Substitutions in an antibody Fv designed against Bacillaceae pyruvate kinase

The target was pyruvate kinase from Bacillaceae, possibly a single domain of it: MNKYTIDRFEGNIAVLLKKGKETLEKDVPVSSFTGEVNEGDIVEEITSGNKNTYRPLREETKSRRQEAEDLLTRIKNKNDQ

The starting Fv, numbered sequentially along each chain, was: VH: EVQLVQSGAEVKKPGSSVKVSCKASGYNFTDSGISWVRQAPGQGLEWMGEIYPLRDKTYYAQKFQGRVTITADESTSTAYMELSSLRSEDTAVYYCARRLRFGYAFDYWGQGTLVTVSS VL: NFMLTQPHSVSESPGKTVTISCTRSSGSIGSQYVQWYQQRPGSAPTTVIYRYDERPSGVPDRFSGSIDSSSNSASLTISGLKTEDEADYYCQSYSIRSNSRVFGGGTKLTVL

Folding the sequences together gives this model.
Amino acid sequence: MNKYTIDRFEGNIAVLLKKGKETLEKDVPVSSFTGEVNEGDIVEEITSGNKNTYRPLREETKSRRQEAEDLLTRIKNKNDQ
Amino acid sequence: EVQLVQSGAEVKKPGSSVKVSCKASGYNFTDSGISWVRQAPGQGLEWMGEIYPLRDKTYYAQKFQGRVTITADESTSTAYMELSSLRSEDTAVYYCARRLRFGYAFDYWGQGTLVTVSS
Amino acid sequence: NFMLTQPHSVSESPGKTVTISCTRSSGSIGSQYVQWYQQRPGSAPTTVIYRYDERPSGVPDRFSGSIDSSSNSASLTISGLKTEDEADYYCQSYSIRSNSRVFGGGTKLTVL
């Protein structure tokens, strides 16, 4: 089961990141999301036939907010705070 | 500590170009994007474009398409913004800002570079 | 493509509460997150709110954000106003259609 975090939008493309593999970016069409999404949302890859869609995981997104903020703080400051 | 240090103020003539540098330190340069935002005297903030050094991907505001070029040099952890065909209305403070991953926020900003375009 | 409209200025007394609005001209305010930046005179901006209502580490909890779908707007609320809060405030969102970061026109907050 593949889960990704939306890092950013680039027009009609969303760039996805997988935990532990953040240097490996995956580009997907915004049209492939099954619901409304924003940067920082966690999505689940769903394969049906030869097509992938991405479903928002609302509860998991909420529970991971603190983890994402902690990561960004560490990147931002190299533990200087 | 994270720092974004920009090149000094410039005075330019109409029709010329300016290239502003933004040297990043205190973090891994490819972990974040760099946006360029300008502010004309007494005016608000205007987004110009951004670069994500990891895959050297650049994006420009439609208003600046064809006039702005944003680049990055990983070996020096420096982003550059070049604006061509300068006009008096391009007089502004030009900021670089680090774009946080996992969100659209700009968490660290450079000190700003005043570019004055006058005849 | 859309615009974000802010009041030009607001003022309020120390200790009181102020709310700064950010109205989106087309499309839903709920479709793309709104960030808020504070810019003190002579300084670069800093982030006080991102993703509608989240505070970066170090920003006091008297800063809060919200959205209202009926007015199609986001709001920055500052309670317990201090003189150091006197600054310009900008909202910002993202336009997928134009692939652009969109800033509001800015609001000057005066604390008297």

All structures and outcomes here came from computed predictions, not from measurements.

The first trial made light-chain Gln32→Arg, and the predicted interface was far better than that of the starting design. In CDR-L1, the glutamine had only grazed target Phe9, Val37 and Asn38. Arginine lay against target Phe9 and hydrogen-bonded to the Val37 backbone, suggesting that its length let it combine packing with hydrogen bonding. Although two heavy-chain salt bridges were lost, this variant became the parent sequence, the reference for subsequent substitutions.

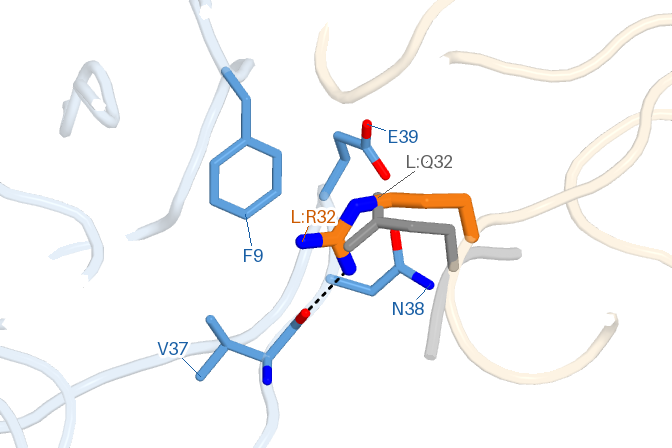
Light-chain Gln32→Arg, with the old side chain gray, the new one orange, and target Phe9, Val37, Asn38 and Glu39 blue. Each close-up shows one of several predicted models, with close polar atoms joined by dashes; the text goes by what most predictions agree on, which may be fewer bonds.

Following heavy-chain Leu54→Arg + Leu100→Glu + Phe102→Tyr, predicted affinity decreased. Arg54 in CDR-H2 gained a salt bridge to target Glu25. In CDR-H3, Tyr102 kept the phenylalanine's contacts with target Thr5, Asp7 and Leu17, and position 100 remained without a stable partner. These local changes did not explain the decline, though packing against target Arg8 and Glu10 was reduced elsewhere.

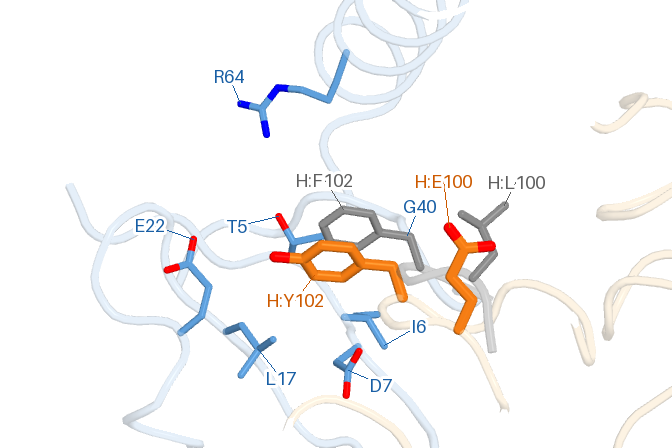
Heavy-chain Leu100→Glu + Phe102→Tyr, with target residues including Thr5, Asp7 and Leu17.

The variant heavy-chain Leu100→Glu + light-chain Arg32→Gln + light-chain Tyr94→Phe was modelled as a weaker binder. Light-chain Gln32 still bonded to the target Val37 backbone but no longer rested on Phe9. Phe94 in CDR-L3 stayed against target Phe9 but lost the tyrosine's hydrogen bonds to the Phe9 and Gly11 backbone. Heavy-chain Glu100 again found no partner, and the Fv shifted on the target.

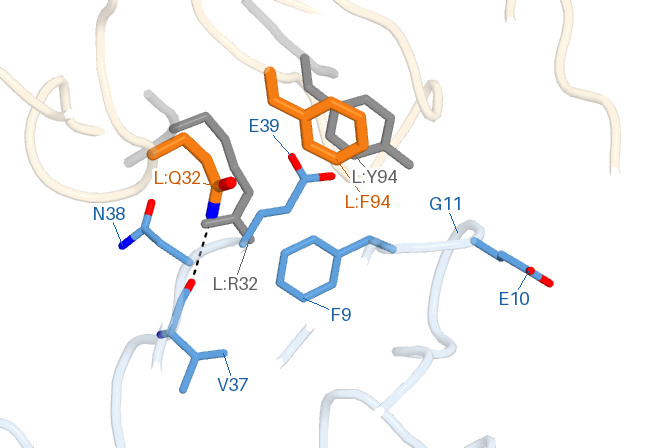
Light-chain Arg32→Gln + Tyr94→Phe, with target Phe9, Gly11 and Val37.

For heavy-chain Tyr52→Phe, the computed interface was far worse than that of the parent sequence. Both rings lay against target Arg8 from CDR-H2, and the only contact lost was the packing of heavy-chain Lys57 against target Glu10. The hydroxyl appeared to matter, but the contacts did not show why.

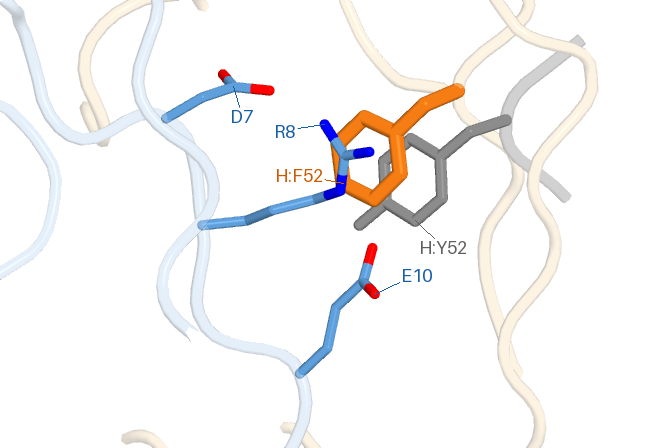
Heavy-chain Tyr52→Phe, with target Asp7, Arg8 and Glu10.

After light-chain Tyr94→Arg, expected affinity fell sharply. The tyrosine had rested on target Phe9 and hydrogen-bonded to the backbone of Phe9 and Gly11, whereas the variant could not be placed reliably on the target. A flexible, charged side chain was probably a poor replacement for a rigid ring with a polar tip.

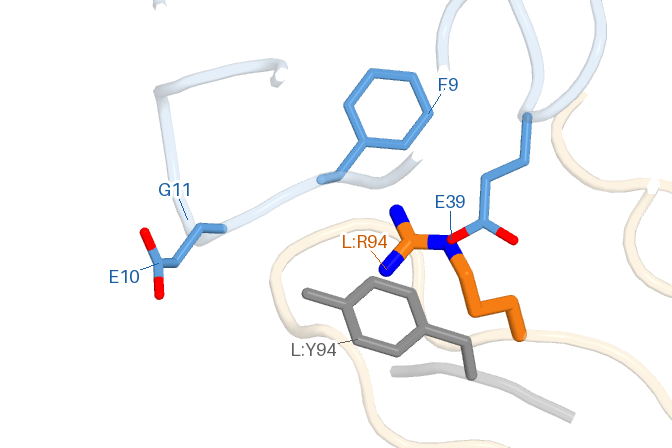
Light-chain Tyr94→Arg, with target Phe9, Glu10, Gly11 and Glu39.

Heavy-chain Lys57→Arg gave a binder predicted to be about equivalent to the parent sequence. Either residue at this CDR-H2 position formed salt bridges with target Glu10 and Asp27, so the shared positive charge plausibly made them interchangeable. The lysine was retained.

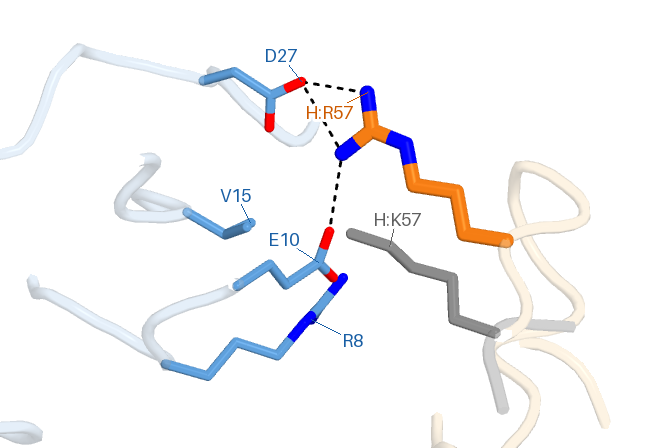
Heavy-chain Lys57→Arg, with target Arg8, Glu10, Val15 and Asp27.

With heavy-chain Tyr27→Leu + heavy-chain Tyr59→Lys + light-chain Asn99→Tyr, the predicted interface was much poorer. Heavy-chain Tyr59 in CDR-H2 had packed against and hydrogen-bonded to target Glu10, which lysine scarcely reached despite its complementary charge. Light-chain Tyr99 in CDR-L3 still touched target Gly11 but lost the asparagine's bond to that backbone and its contact with Glu10. Heavy-chain Leu27 in CDR-H1 merely brushed target Asp80. A looser hold on target Glu10 and Gly11 was a likely cause.

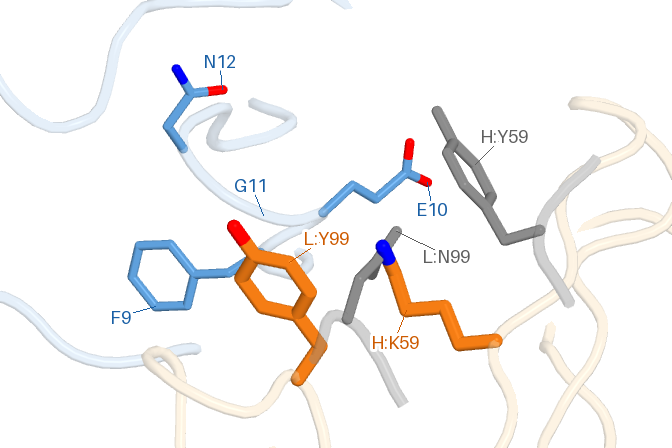
Heavy-chain Tyr59→Lys + light-chain Asn99→Tyr, with target Phe9, Glu10, Gly11 and Asn12.

Following heavy-chain Leu54→Lys + Arg99→Leu + Tyr104→Arg, predicted affinity increased. Yet each new side chain touched the target less. Lys54 only skimmed target Thr23 and Glu25, where leucine had packed. In CDR-H3, Leu99 gave up a salt bridge to target Asp7, and Arg104 lost the tyrosine's contacts with target Arg8, Phe9 and Glu39.

The benefit may have been indirect. Replacing heavy-chain Arg99 removed a positive charge near target Arg8, heavy-chain Arg101 regained packing on target Asp7 and a salt bridge to Glu25, and heavy-chain Tyr52 now reached target Glu10. No single substitution could be credited, and all three were carried into the new parent sequence.

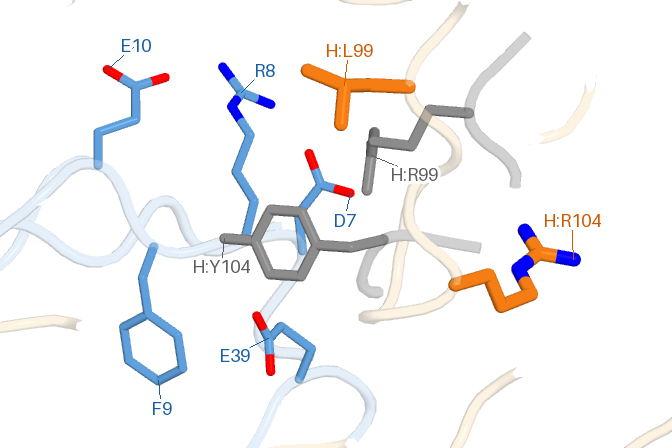
Heavy-chain Arg99→Leu + Tyr104→Arg, with target Asp7, Arg8, Phe9 and Glu39.

The light-chain variant Tyr33→His + Tyr94→Asn + Ile96→Leu was modelled as a much weaker binder than this new parent sequence. His33 in CDR-L1 stayed on target Glu39 but lost the packing against Asn38. In CDR-L3, Asn94 and Leu96 both let go of target Phe9, and the bond from position 94 to the target Gly11 backbone disappeared. The Fv moved, perhaps because target Phe9 was less well enclosed.

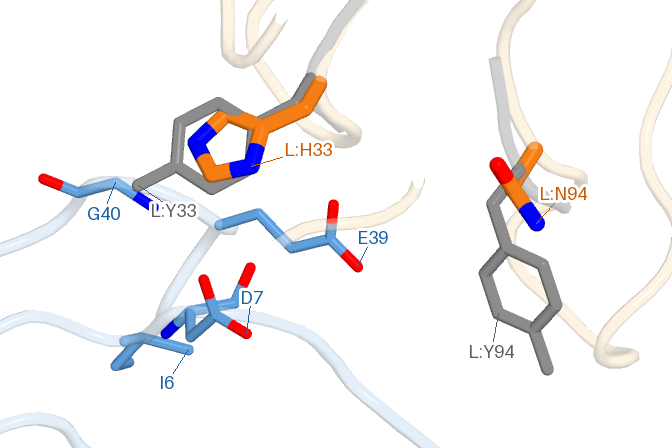
Light-chain Tyr33→His + Tyr94→Asn, with the two designs superimposed and target Ile6, Asp7, Glu39 and Gly40 drawn.

For heavy-chain Lys57→Arg + heavy-chain Gly103→Thr + light-chain Arg32→Gln, the computed interface was far worse. Light-chain Gln32 kept the bond to the target Val37 backbone but lost Phe9 and Asn38, while heavy-chain Thr103 in CDR-H3 made no lasting contact. The binding position shifted. New salt bridges, from heavy-chain Arg57 to target Glu10 and Asp27 and from heavy-chain Arg104 to target Glu39, evidently did not compensate.

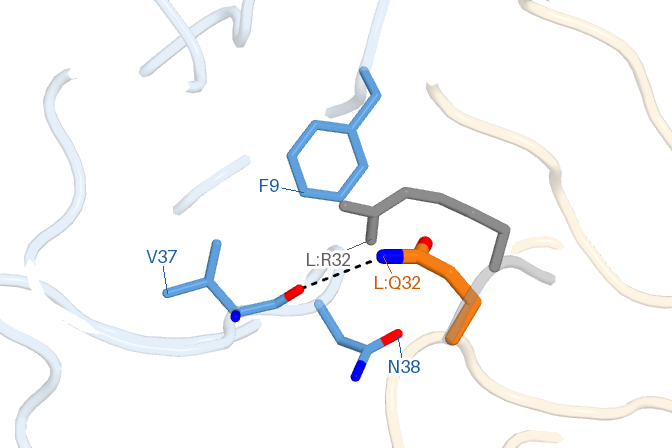
Light-chain Arg32→Gln, with target Phe9, Val37 and Asn38.

After light-chain Arg32→Leu alone, expected affinity dropped steeply. Arginine had engaged target Phe9, Val37 and Asn38, and with leucine no dependable binding arrangement emerged. Leucine could in principle pack against an aromatic ring, so the result suggested a need for arginine's reach and hydrogen-bond donors.

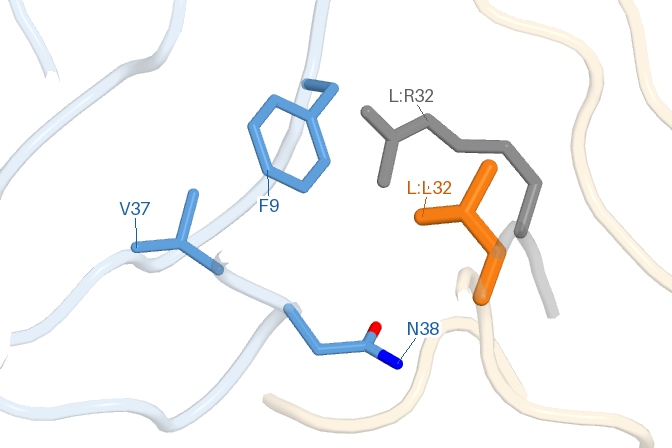
Light-chain Arg32→Leu, with target Phe9, Val37 and Asn38.

Heavy-chain Lys57→Glu + heavy-chain Phe102→Arg + light-chain Tyr33→Asp gave a binder predicted to be severely compromised. Heavy-chain Phe102 had lain across target Thr5, Ile6, Asp7, Leu17 and Gly40, pairing backbone to backbone with Asp7. Arginine formed a salt bridge to target Asp7 but abandoned most of that patch and sat near the like-charged Arg8. Light-chain Asp33 held only a hydrogen bond to target Asn38, and heavy-chain Glu57 hardly made contact. The Fv shifted, and two added carboxylates probably suited this acidic surface poorly.

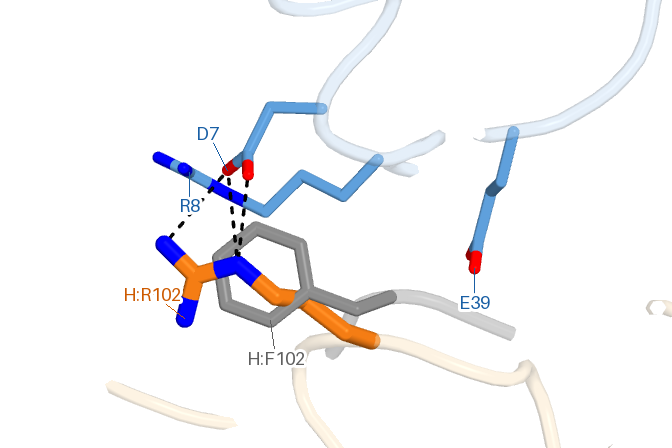
Heavy-chain Phe102→Arg, with the two designs superimposed and target Asp7, Arg8 and Glu39 drawn.

With light-chain Tyr94→Phe on its own, the predicted interface was worse than that of the parent sequence. The ring still met target Phe9, but the hydrogen bond to the Gly11 backbone was gone, and light-chain Arg32 lost target Phe9 and Asn38. The hydroxyl seemed both to anchor its own ring and to support neighbouring contacts.

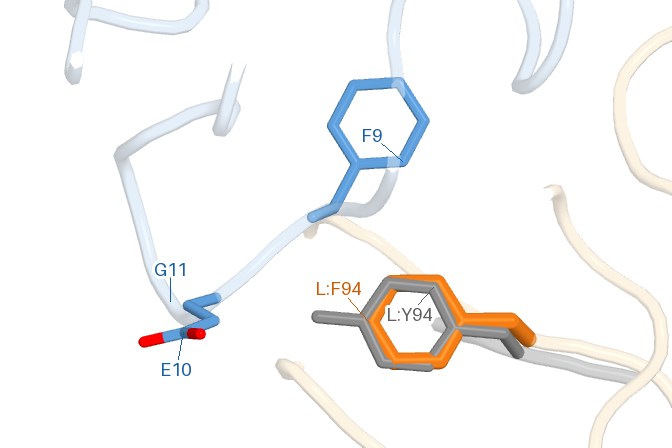
Light-chain Tyr94→Phe, with target Phe9, Glu10 and Gly11.

Following light-chain Tyr33→Pro, computed affinity decreased greatly. Tyrosine had packed against target Asn38 and Glu39 and bonded to the Glu39 backbone, while the variant had no convincing placement. Proline lacks both an aromatic ring and a backbone NH, and it may also have distorted CDR-L1.

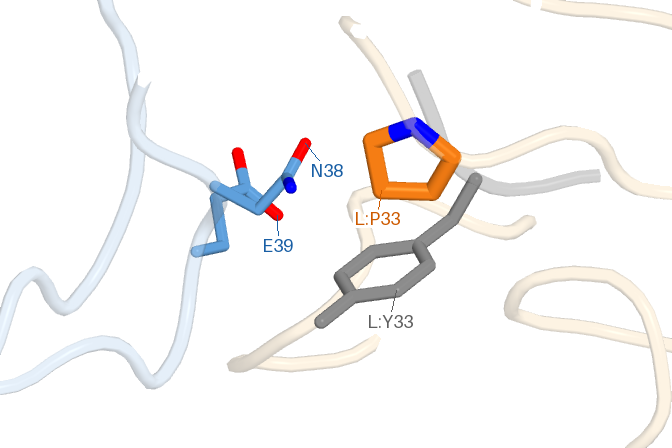
Light-chain Tyr33→Pro, with target Asn38 and Glu39.

The variant heavy-chain Arg55→Gln + heavy-chain Arg101→Gln + light-chain Tyr33→Phe was modelled as a far weaker binder. Heavy-chain Arg55 in CDR-H2 had formed salt bridges with target Glu10, Glu25 and Asp27, and heavy-chain Arg101 in CDR-H3 with target Asp7 and Glu25. No reliable complex was obtained. Neutralising both arginines was a plausible cause, although the loss of the light-chain hydroxyl could not be separated from it.

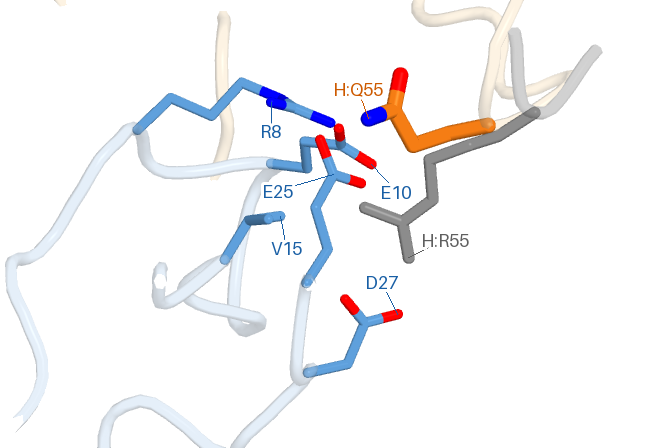
Heavy-chain Arg55→Gln, with the two designs superimposed and target Arg8, Glu10, Glu25 and Asp27 drawn.

For heavy-chain Tyr52→Gln + heavy-chain Phe102→Leu + light-chain Tyr33→Asn, the predicted interface was much worse. The three rings had respectively covered target Arg8 and Glu10, the patch around Thr5 and Leu17, and Asn38 and Glu39. The variant's position on the target was uncertain, possibly because smaller side chains could not replace so much packing.

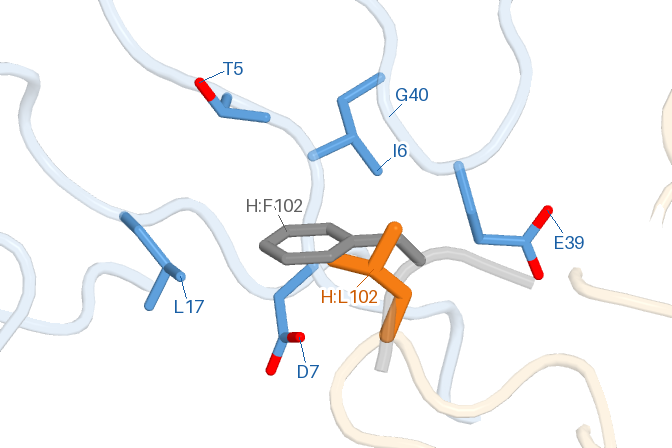
Heavy-chain Phe102→Leu, with the two designs superimposed and target Thr5, Ile6, Asp7 and Leu17 drawn.

After heavy-chain Asn28→Thr + Leu100→Ala + Gly103→Ser, expected affinity fell sharply. Heavy-chain positions 28 and 100 had no persistent target contact before or after, and Ser103, like the glycine, only grazed target Glu39. The contacts did not explain the result, though a change in CDR-H3 shape was possible.

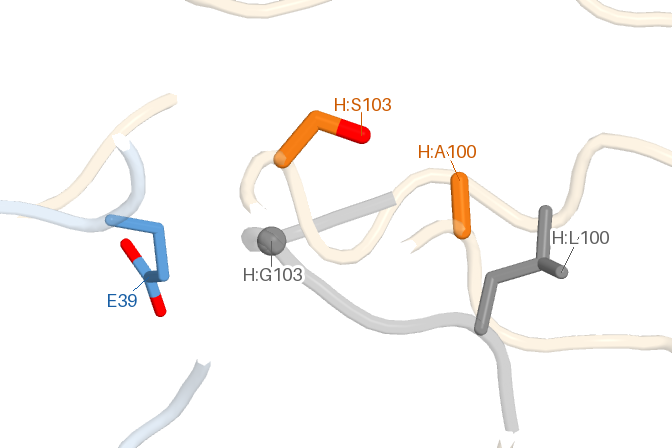
Heavy-chain Leu100→Ala + Gly103→Ser, with target Glu39.

The best design overall combined light-chain Gln32→Arg with heavy-chain Leu54→Lys + Arg99→Leu + Tyr104→Arg. It was predicted to be far better than the starting design, with moderate confidence in the modelled interface.

Its sequence was: VH: EVQLVQSGAEVKKPGSSVKVSCKASGYNFTDSGISWVRQAPGQGLEWMGEIYPKRDKTYYAQKFQGRVTITADESTSTAYMELSSLRSEDTAVYYCARLLRFGRAFDYWGQGTLVTVSS VL: NFMLTQPHSVSESPGKTVTISCTRSSGSIGSRYVQWYQQRPGSAPTTVIYRYDERPSGVPDRFSGSIDSSSNSASLTISGLKTEDEADYYCQSYSIRSNSRVFGGGTKLTVL

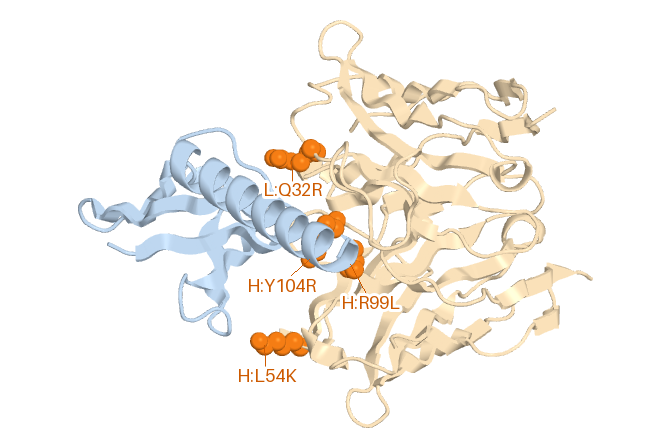
The whole final complex, with the target pale blue, the binder pale orange and side chains that differ from the start shown as orange spheres.

On the light chain, the predictions favored side chains that both packed and hydrogen-bonded: Arg32 and Tyr94 around target Phe9, and Tyr33 against target Asn38 and Glu39. On the heavy chain, they favored Tyr52 against target Arg8 and Glu10. Combined substitutions also pointed, less directly, to an aromatic ring at heavy-chain position 102 over target Thr5 and Leu17, to heavy-chain Tyr59 and light-chain Asn99 at target Glu10 and Gly11, and to heavy-chain Arg55 and Arg101 facing target Asp7, Glu10, Glu25 and Asp27. Heavy-chain position 57 accepted lysine or arginine.

The predictions disfavored removing the hydroxyl from heavy-chain Tyr52 or light-chain Tyr94, shortening light-chain Arg32, and placing proline at light-chain position 33 or arginine at 94. Variants that added acidic residues or enlarged heavy-chain Gly103 also fared worse, though always alongside other substitutions. Extra salt bridges did not rescue designs that gave up packing elsewhere.